# Designing a minibinder against a Streptomycetaceae flavin reductase like domain

The target was a flavin reductase like domain-containing protein from Streptomycetaceae.

Target sequence: MTALTADTATTPVPGEAGVVEPAEFRQAMTRFATCVTVITARAGTRPVGCTATAVFSLTDHPPTLVVSLASHSGTLSAVRAAGTFAVNVLSWQQRDLVDRFSTLPAALRFDQVPHHTVHGAPVLEGTVTAVVCRVADCVPLDDHVLVSGRVLHTLTHDGATPLVHFARRPSTLEFPV

Starting binder: GKITRADVDAVLAELRSDPNMTRADVVAKFLAIAKRKGVKDGKLSEEDDLDLADALEEVFASR

Predicted structure:
């Protein structure tokens, strides 16, 4: 998933003048502590999903969030076709799902992963929070698409601790006693 | 690195030859392949993904 690490020496992009090299950029981005999410949607009868960290609140008039997905993402295709999706903020206990939803073939990602359907979107169980959205707009930007979502439903689980990505490591939050 | 059709075929061959291999074992094998090859995105072509899904259903429905 490009949002977690933009690891890609495999297809170098020619440098744009004055812009840092990709490796320098990726190193800096490791210092952006972020929650790890899985974006889920339904492709016909099948659930699909991918790991994502590029998610942010846009506005509450109306309640809207934005996710950034690669232009060629199968998850993006399903989000556009279905018109609904969920943002699943992973708990620490779900840290093994990161590789599952980034590196496995789509056919295996949901195997034995507990989930249910809300507004037609798969919602993972055991999350810190899940936010179910209707697609409002899709804005192409470079090799990604920014998808805005109107929030239709939220689930929040008190006491769950988030999975945090920092310095290329999974971590969580520690609160003072 | 990428998960290739050859990787898929090798795992499926192993699955078909070992009646004790579980769905969790299949997942573990693909995760191991991804780690070994430095895979960042495990997307297969639509055809290959559907073939994998069909093969898994065929094998596990019969067990």
């Amino acid at each position: 998933m490009t949002a977690l690490t933009a690891d890609t020496a495999t297809t170098p992009v020619p440098g744009e003048a004055g812009v840092v090299e990709p490796a320098e950029f990726r190193q800096a981005m490791t210092r952006f502590a972020t929650c790890v999410t899985v974006i889920t949607a339904r492709a016909g009868t099948r659930p699909v999903g991918c790991t994502a960290t590029a998610v942010f609140s846009l506005t509450d008039h109306p309640p809207t969030l934005v996710v950034s997905l690669a232009s060629h993402s199968g998850t993006l295709s399903a989000v556009r076709a279905a018109g609904t999706f969920a943002v699943n903020v992973l708990s620490w206990q779900q840290r093994d799902l990161v590789d599952r939803f980034s590196t496995l073939p789509a056919a295996l990602r949901f195997d034995q992963v507990p989930h249910h359907t809300v507004h037609g979107a798969p919602v993972l169980e055991g999350t810190v929070t899940a936010v179910v959205c209707r697609v409002a707009d899709c804005v192409p930007l470079d090799d990604h698409v920014l998808v805005s979502g109107r929030v239709l439903h939220t689930l929040t689980h008190d006491g769950a601790t988030p999975l945090v990505h920092f310095a290329r490591r999974p971590s969580t939050l520690e609160f003072p006693v | 690195g990428k998960i290739t059709r050859a990787d898929v075929d090798a795992v499926l061959a192993e699955l078909r030859s070992d009646p004790n291999m579980t769905r969790a074992d299949v997942v573990a094998k693909f995760l191991a392949i991804a780690k070994r090859k430095g895979v960042k995105d495990g997307k297969l072509s639509e055809e290959d993904d559907l073939d994998l899904a069909d093969a898994l259903e065929e094998v596990f429905a019969s067990r």

All structures and binding effects described here came from computation, and none was measured.

## Helix 2, the following loop and the target's Ser102 to Ala107

In round 1, A34Q was predicted to bind far worse than the starting design. The binder's Ala34, in helix 2, had only grazed the target's Thr103. Glutamine packed against that threonine and hydrogen bonded to it, including to its backbone. Elsewhere, however, the binder's Leu31 left the target's Asp99, Gly42 lost its backbone hydrogen bond to the target's Ser102, and Asp49 lost its salt bridge to the target's Arg46. The longer side chain probably made its bonds at the expense of the wider fit.

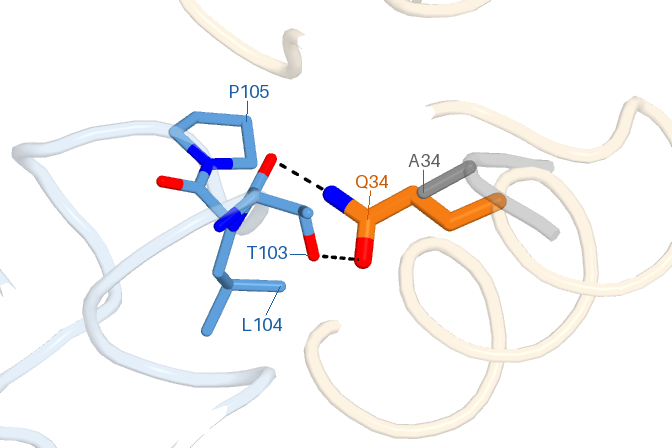
A34Q beside the target's Thr103, Leu104 and Pro105, with the old side chain in gray, the new one in orange and target residues in blue. In every panel, a dashed line is a polar contact in that particular model; the text goes by what most predictions agree on, which may be fewer bonds.

Round 2 tried G42L, for a large predicted loss. The binder's loop residue Gly42 had bonded backbone to backbone with the target's Ser102. Leucine kept that bond and added packing on the target's Thr103, Leu104 and Pro105, while the binder's Val27 also reached Leu104. But the binder's Ile3 came off Pro105, and the Asp49 salt bridge broke again. Glycine allows close approaches and backbone angles that other residues do not, and the loop may have needed that freedom.

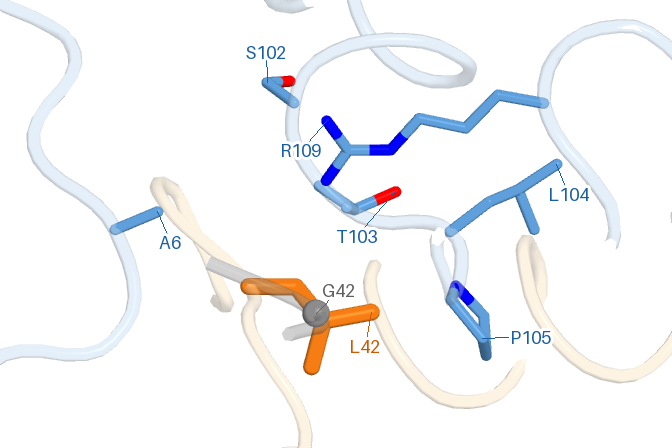
G42L with the target's Ser102 to Pro105, Arg109 and Ala6.

With D49K in round 3, the design was predicted to bind much worse. Besides pairing with the target's Arg46, Asp49 in the binder's helix 3 had packed on the target's Ala106 and Ala107 and hydrogen bonded to their backbone. The lysine variant could not be placed on the target reliably. A carboxylate can accept bonds from backbone NH groups and attract an arginine, whereas lysine does neither, which likely explains the result.

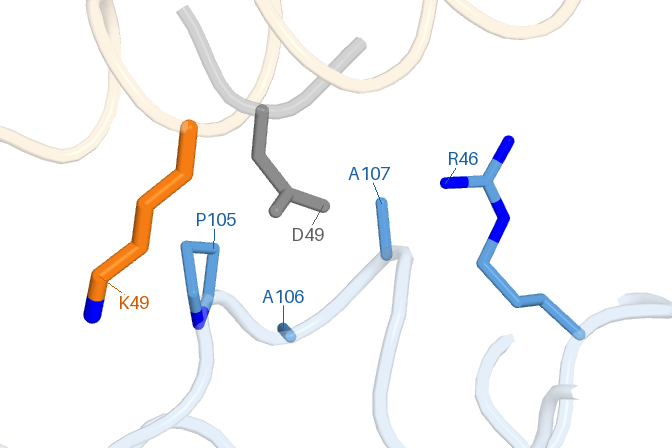
D49K with the target's Arg46, Pro105, Ala106 and Ala107.

K40P, in round 4, gave a predicted loss. Lys40 in the binder's loop had only brushed the target's Thr5, Ser102 and Thr103, and proline made no lasting contact. The binder's Gly42 lost its bond to Ser102, and Asp49 lost its links to the target's Arg46 and the Ala107 backbone. Proline restricts the backbone, so it may have reshaped the loop and displaced more important residues.

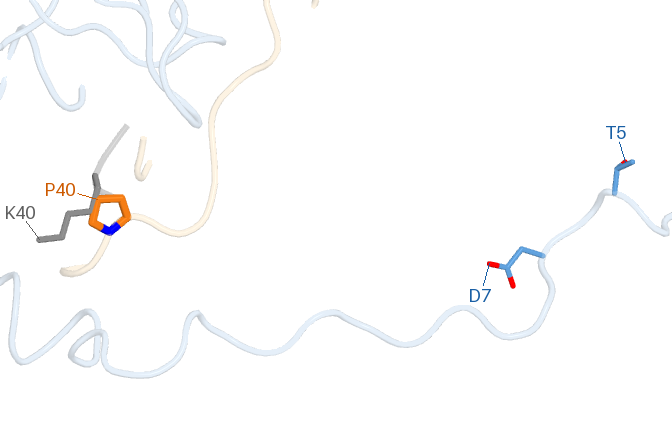
K40P near the target's Thr5 and Asp7.

Round 5 made the neighboring substitution D41G, which was predicted to bind worse. The binder's Asp41 had lain in light contact with the target's Ser102 and Arg109. Glycine held no stable contact, and the Gly42 bond to Ser102 disappeared. The aspartate may have steadied the loop, perhaps through attraction to the arginine.

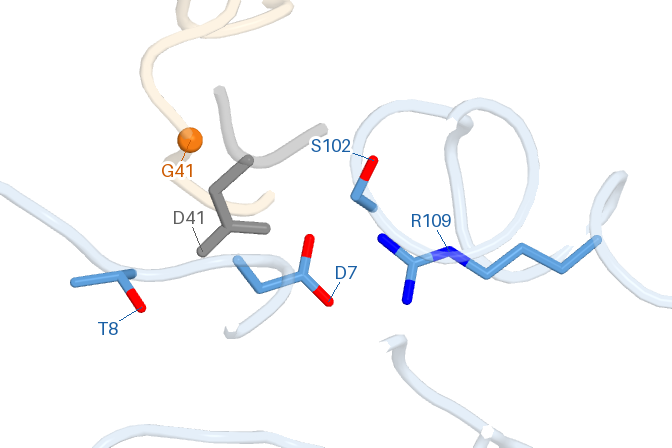
D41G near the target's Ser102, Arg109, Asp7 and Thr8.

## The patch around the target's Leu108

F30L brought a large predicted loss in round 6. Phe30, in the binder's helix 2, had rested on the target's Pro105 and Leu108. Leucine retained Pro105 but no longer reached Leu108, and a new contact between the binder's Val27 and the target's Leu104 did not compensate. Being nonpolar was apparently insufficient without the size of the ring.

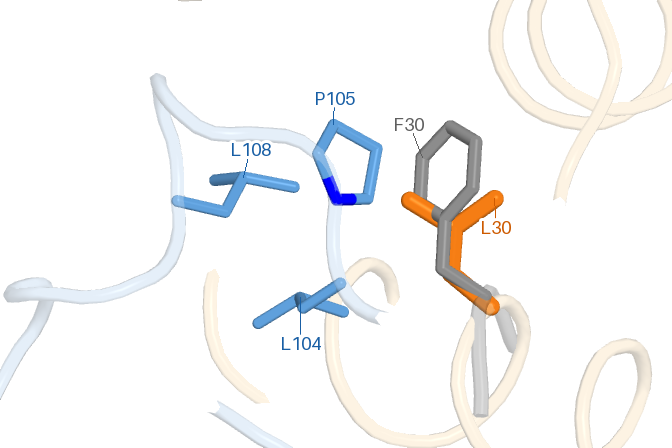
F30L with the target's Leu104, Pro105 and Leu108.

Round 7 put F30R at the same position, and this variant was predicted to bind far worse. In place of the phenylalanine's packing on the target's Pro105 and Leu108, there was no trustworthy binding mode. Arginine has length, but burying its charge against nonpolar side chains is costly. Together, the two variants suggested a need for both bulk and hydrophobicity.

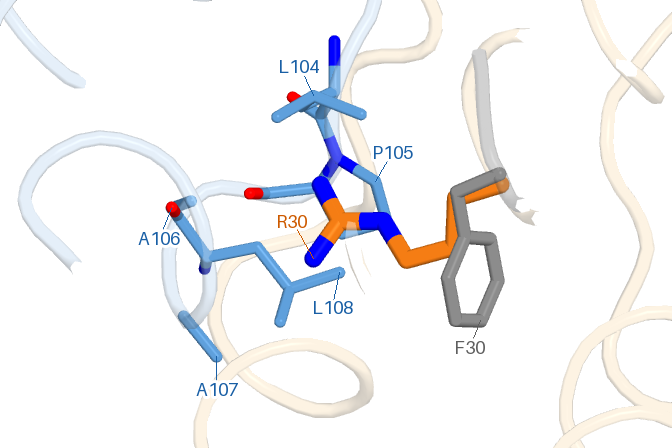
F30R laid onto the earlier design's pose, with the target's Leu104 to Leu108.

## Helices 2 and 3 along the target's surface

In round 8, L50E left predicted binding about the same. Neither leucine nor glutamate at this position in the binder's helix 3 made a persistent target contact, which probably explains why an added charge mattered so little. The starting design remained the running best, with none of the substitutions so far kept.

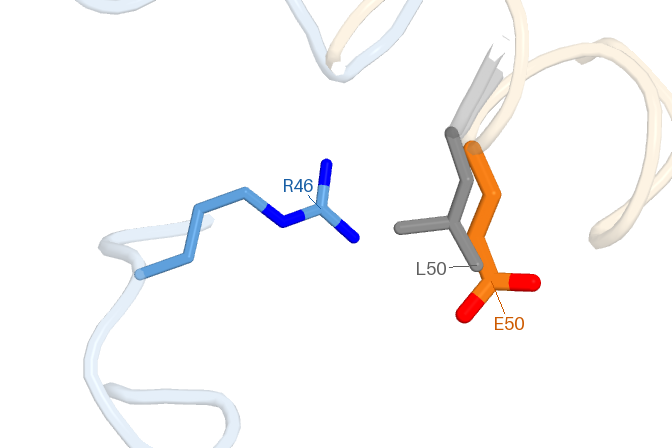
L50E near the target's Arg46.

Round 9 tried V27I, which was predicted to bind better and became the running best. Val27 in the binder's helix 2 had packed only on the target's Leu108, while isoleucine also reached the target's Arg100 and Leu104. Its extra carbon plausibly filled spare room without changing the nonpolar, branched character of the position.

The surroundings adjusted too. The binder's Arg23 gained packing on the target's Gln112, and Gly42 switched its backbone partner from Ser102 to Thr103. The binder's Val26 and Phe30 gave up contact with Leu108 and Pro105, respectively.

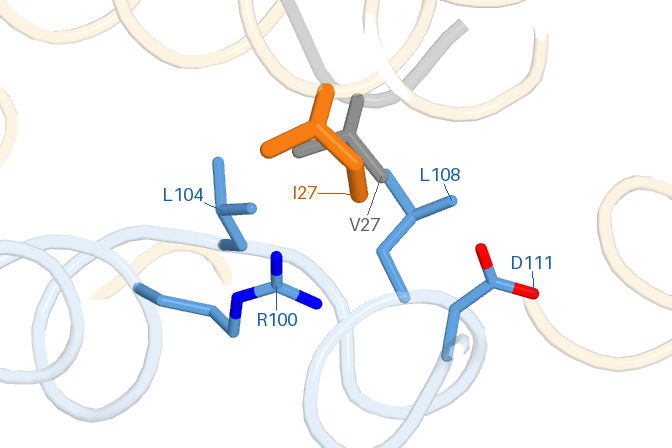
V27I with the target's Arg100, Leu104, Leu108 and Asp111.

## The loop beside the target's Thr103 and Pro105

Made on the V27I design, L44K in round 10 produced a large predicted loss. The binder's loop residue Leu44 had packed on the target's Pro105, and lysine exchanged that for a hydrogen bond to the Thr103 backbone. The binder's Gly42 lost its own bond to Thr103, and helix 2 contacts shifted, with Ile27 leaving the target's Arg100 for Asp111. A bond from a flexible, charged side chain was probably a poor replacement for covering the proline ring.

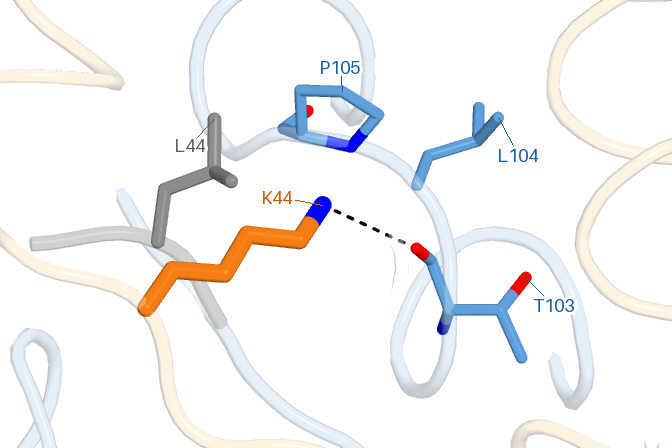
L44K with the target's Thr103, Leu104 and Pro105, the old binder laid onto the new pose.

D41S, in round 11, was predicted to bind far worse than the running best. In that design the binder's Asp41 had formed a salt bridge with the target's Arg109. Serine merely skimmed the target's Ser102 and Thr103, and the Gly42 bond to Thr103 was lost. Both glycine and serine had now removed the charge and cost the neighboring backbone bond, suggesting that the aspartate helped position the loop.

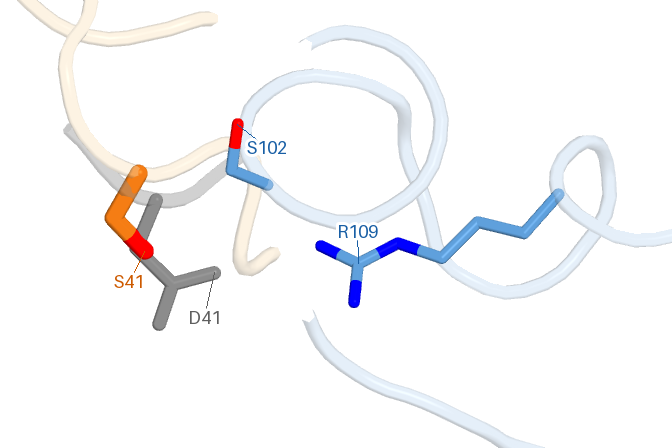
D41S with the target's Ser102 and Arg109.

## Helix 3 and the loop, from the target's Arg46 to Leu108

Round 12 introduced A53Y, a predicted gain that was carried forward alongside V27I. Ala53 in the binder's helix 3 had scarcely reached the target's Ala107. Tyrosine packed on both Ala107 and the target's Arg46, the partner of the binder's Asp49. An aromatic ring suits the long side chain and flat charged group of an arginine, and the added coverage likely helped. The gain came despite the binder's Glu57 now lying close to the target's similarly charged Asp111.

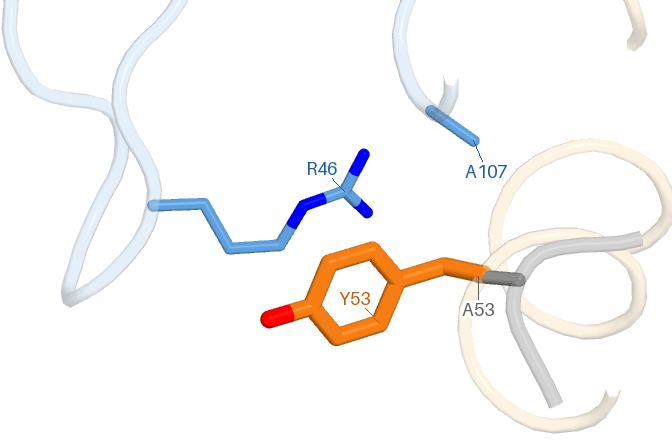
A53Y with the target's Arg46 and Ala107.

In round 13, G42A was predicted to bind much worse than the new running best. Gly42 in the binder's loop had been bonded to the backbone of the target's Thr103. Alanine packed on Thr103 but bonded to Ser102 instead. Among other shifts, the binder's Ile27 lost the target's Leu104 and Arg23 lost Gln112. Since a methyl group fared badly, as leucine had, the position seemed to require glycine's small size or backbone freedom.

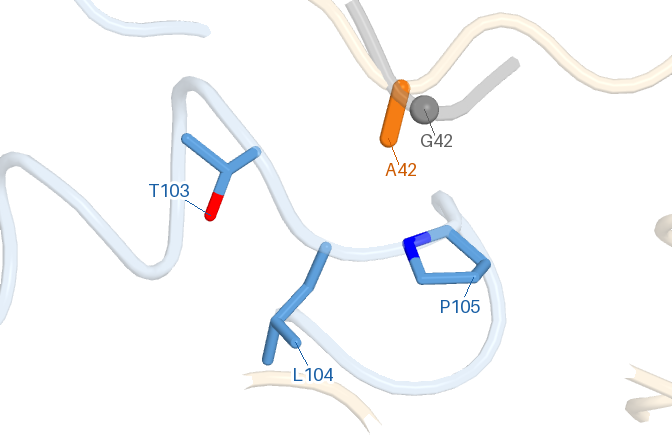
G42A with the target's Thr103, Leu104 and Pro105.

A large predicted loss followed D49A in round 14. Alanine could supply neither the binder aspartate's salt bridge to the target's Arg46 nor its hydrogen bonds to the Ala106 and Ala107 backbone, and no dependable pose emerged. This put the lysine result in context: removing the carboxylate was enough, even without reversing the charge.

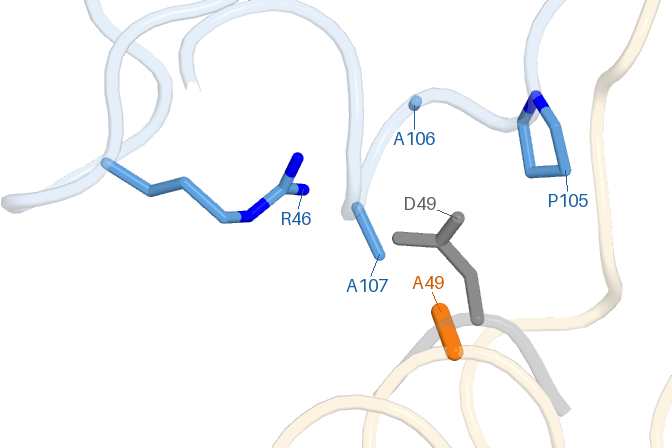
D49A with the target's Arg46, Pro105, Ala106 and Ala107.

Round 15 tested L52F, and the variant was predicted to bind worse. Leucine and phenylalanine at this position in the binder's helix 3 both packed on the target's Pro105, Ala107 and Leu108, so the local contacts did not explain the difference. The larger ring may have nudged helix 2. There, the binder's Arg23, Ile27 and Leu31 lost the target's Gln112, Arg100 and Asp99, respectively, although other packing appeared.

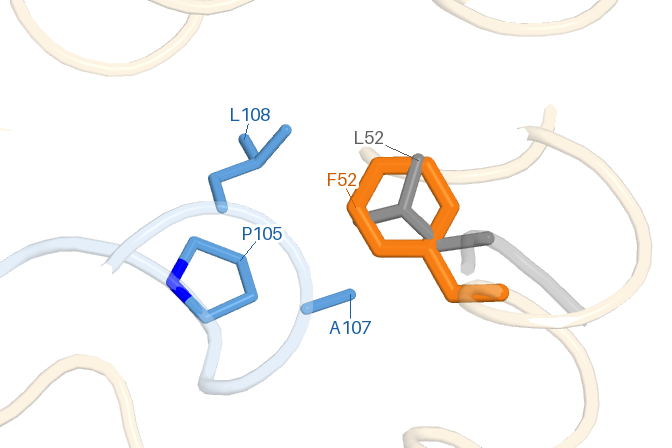
L52F with the target's Pro105, Ala107 and Leu108.

## Helix 2 at the target's Asp111 and Gln112

R23H, in round 16, was predicted to bind better and was kept. Arg23 in the binder's helix 2 had packed on the target's Asp111 and Gln112 and formed a salt bridge with Asp111. Histidine preserved the packing and made a hydrogen bond to Asp111 instead. The binder's Phe30 gained the target's Leu104 and Glu57 was no longer close to Asp111, while Lys43 lost a hydrogen bond to the target's His72 backbone. The compact ring may have allowed a better fit with less charge repulsion nearby, outweighing the salt bridge.

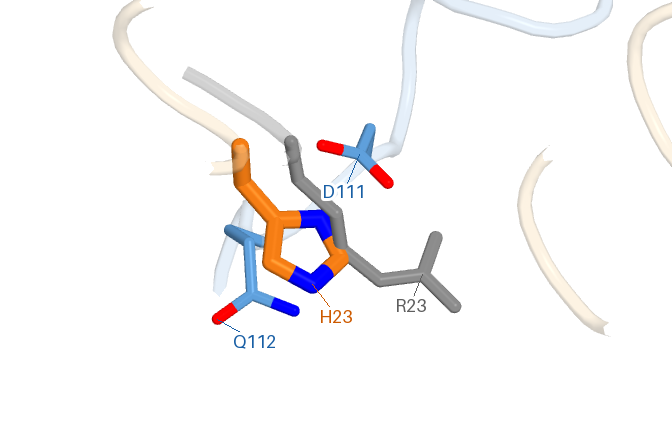
R23H with the target's Asp111 and Gln112.

## What the target wants from a binder

The best design overall combined V27I, A53Y and R23H. It was predicted to bind far better than the starting design, with a confidently modelled interface.

Final binder: GKITRADVDAVLAELRSDPNMTHADVIAKFLAIAKRKGVKDGKLSEEDDLDLYDALEEVFASR

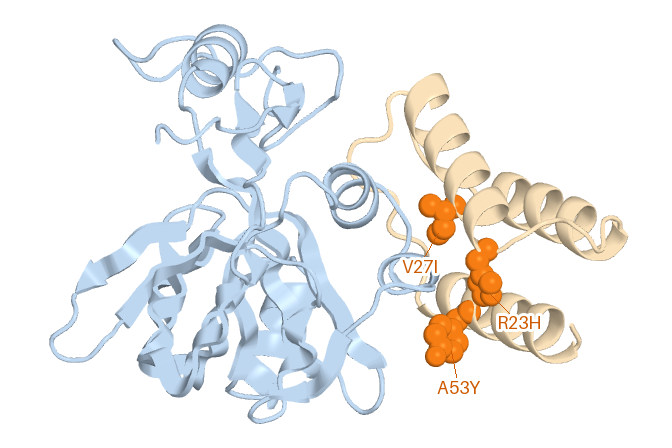
The final complex, with the target in pale blue, the binder in pale orange and the side chains that differ from the start as orange spheres.

The predictions favored nonpolar cover over the target's Leu104, Pro105 and Leu108, sized to each position: isoleucine at binder position 27, phenylalanine at 30, and leucine at 44 and 52. The binder's Ile3 and Leu31 also packed on this patch but were never varied. Among the polar positions, the binder's Asp49 appeared essential, pairing with the target's Arg46 and bonding to the backbone of Ala106 and Ala107. Tyrosine was favored at binder position 53, against Arg46, and histidine at 23, against the target's Asp111. The loop did best with Asp41 facing the target's Arg109 and Gly42 against the Thr103 backbone.

The predictions argued against positive charge at binder positions 30, 44 and 49, removing either aspartate, a smaller residue at 30, proline at 40, and extra bulk at 34, 42 or 52. New contacts often came with a predicted loss when established ones gave way, so the favored binder filled spare room while keeping both its Asp49 anchor and its loop in place.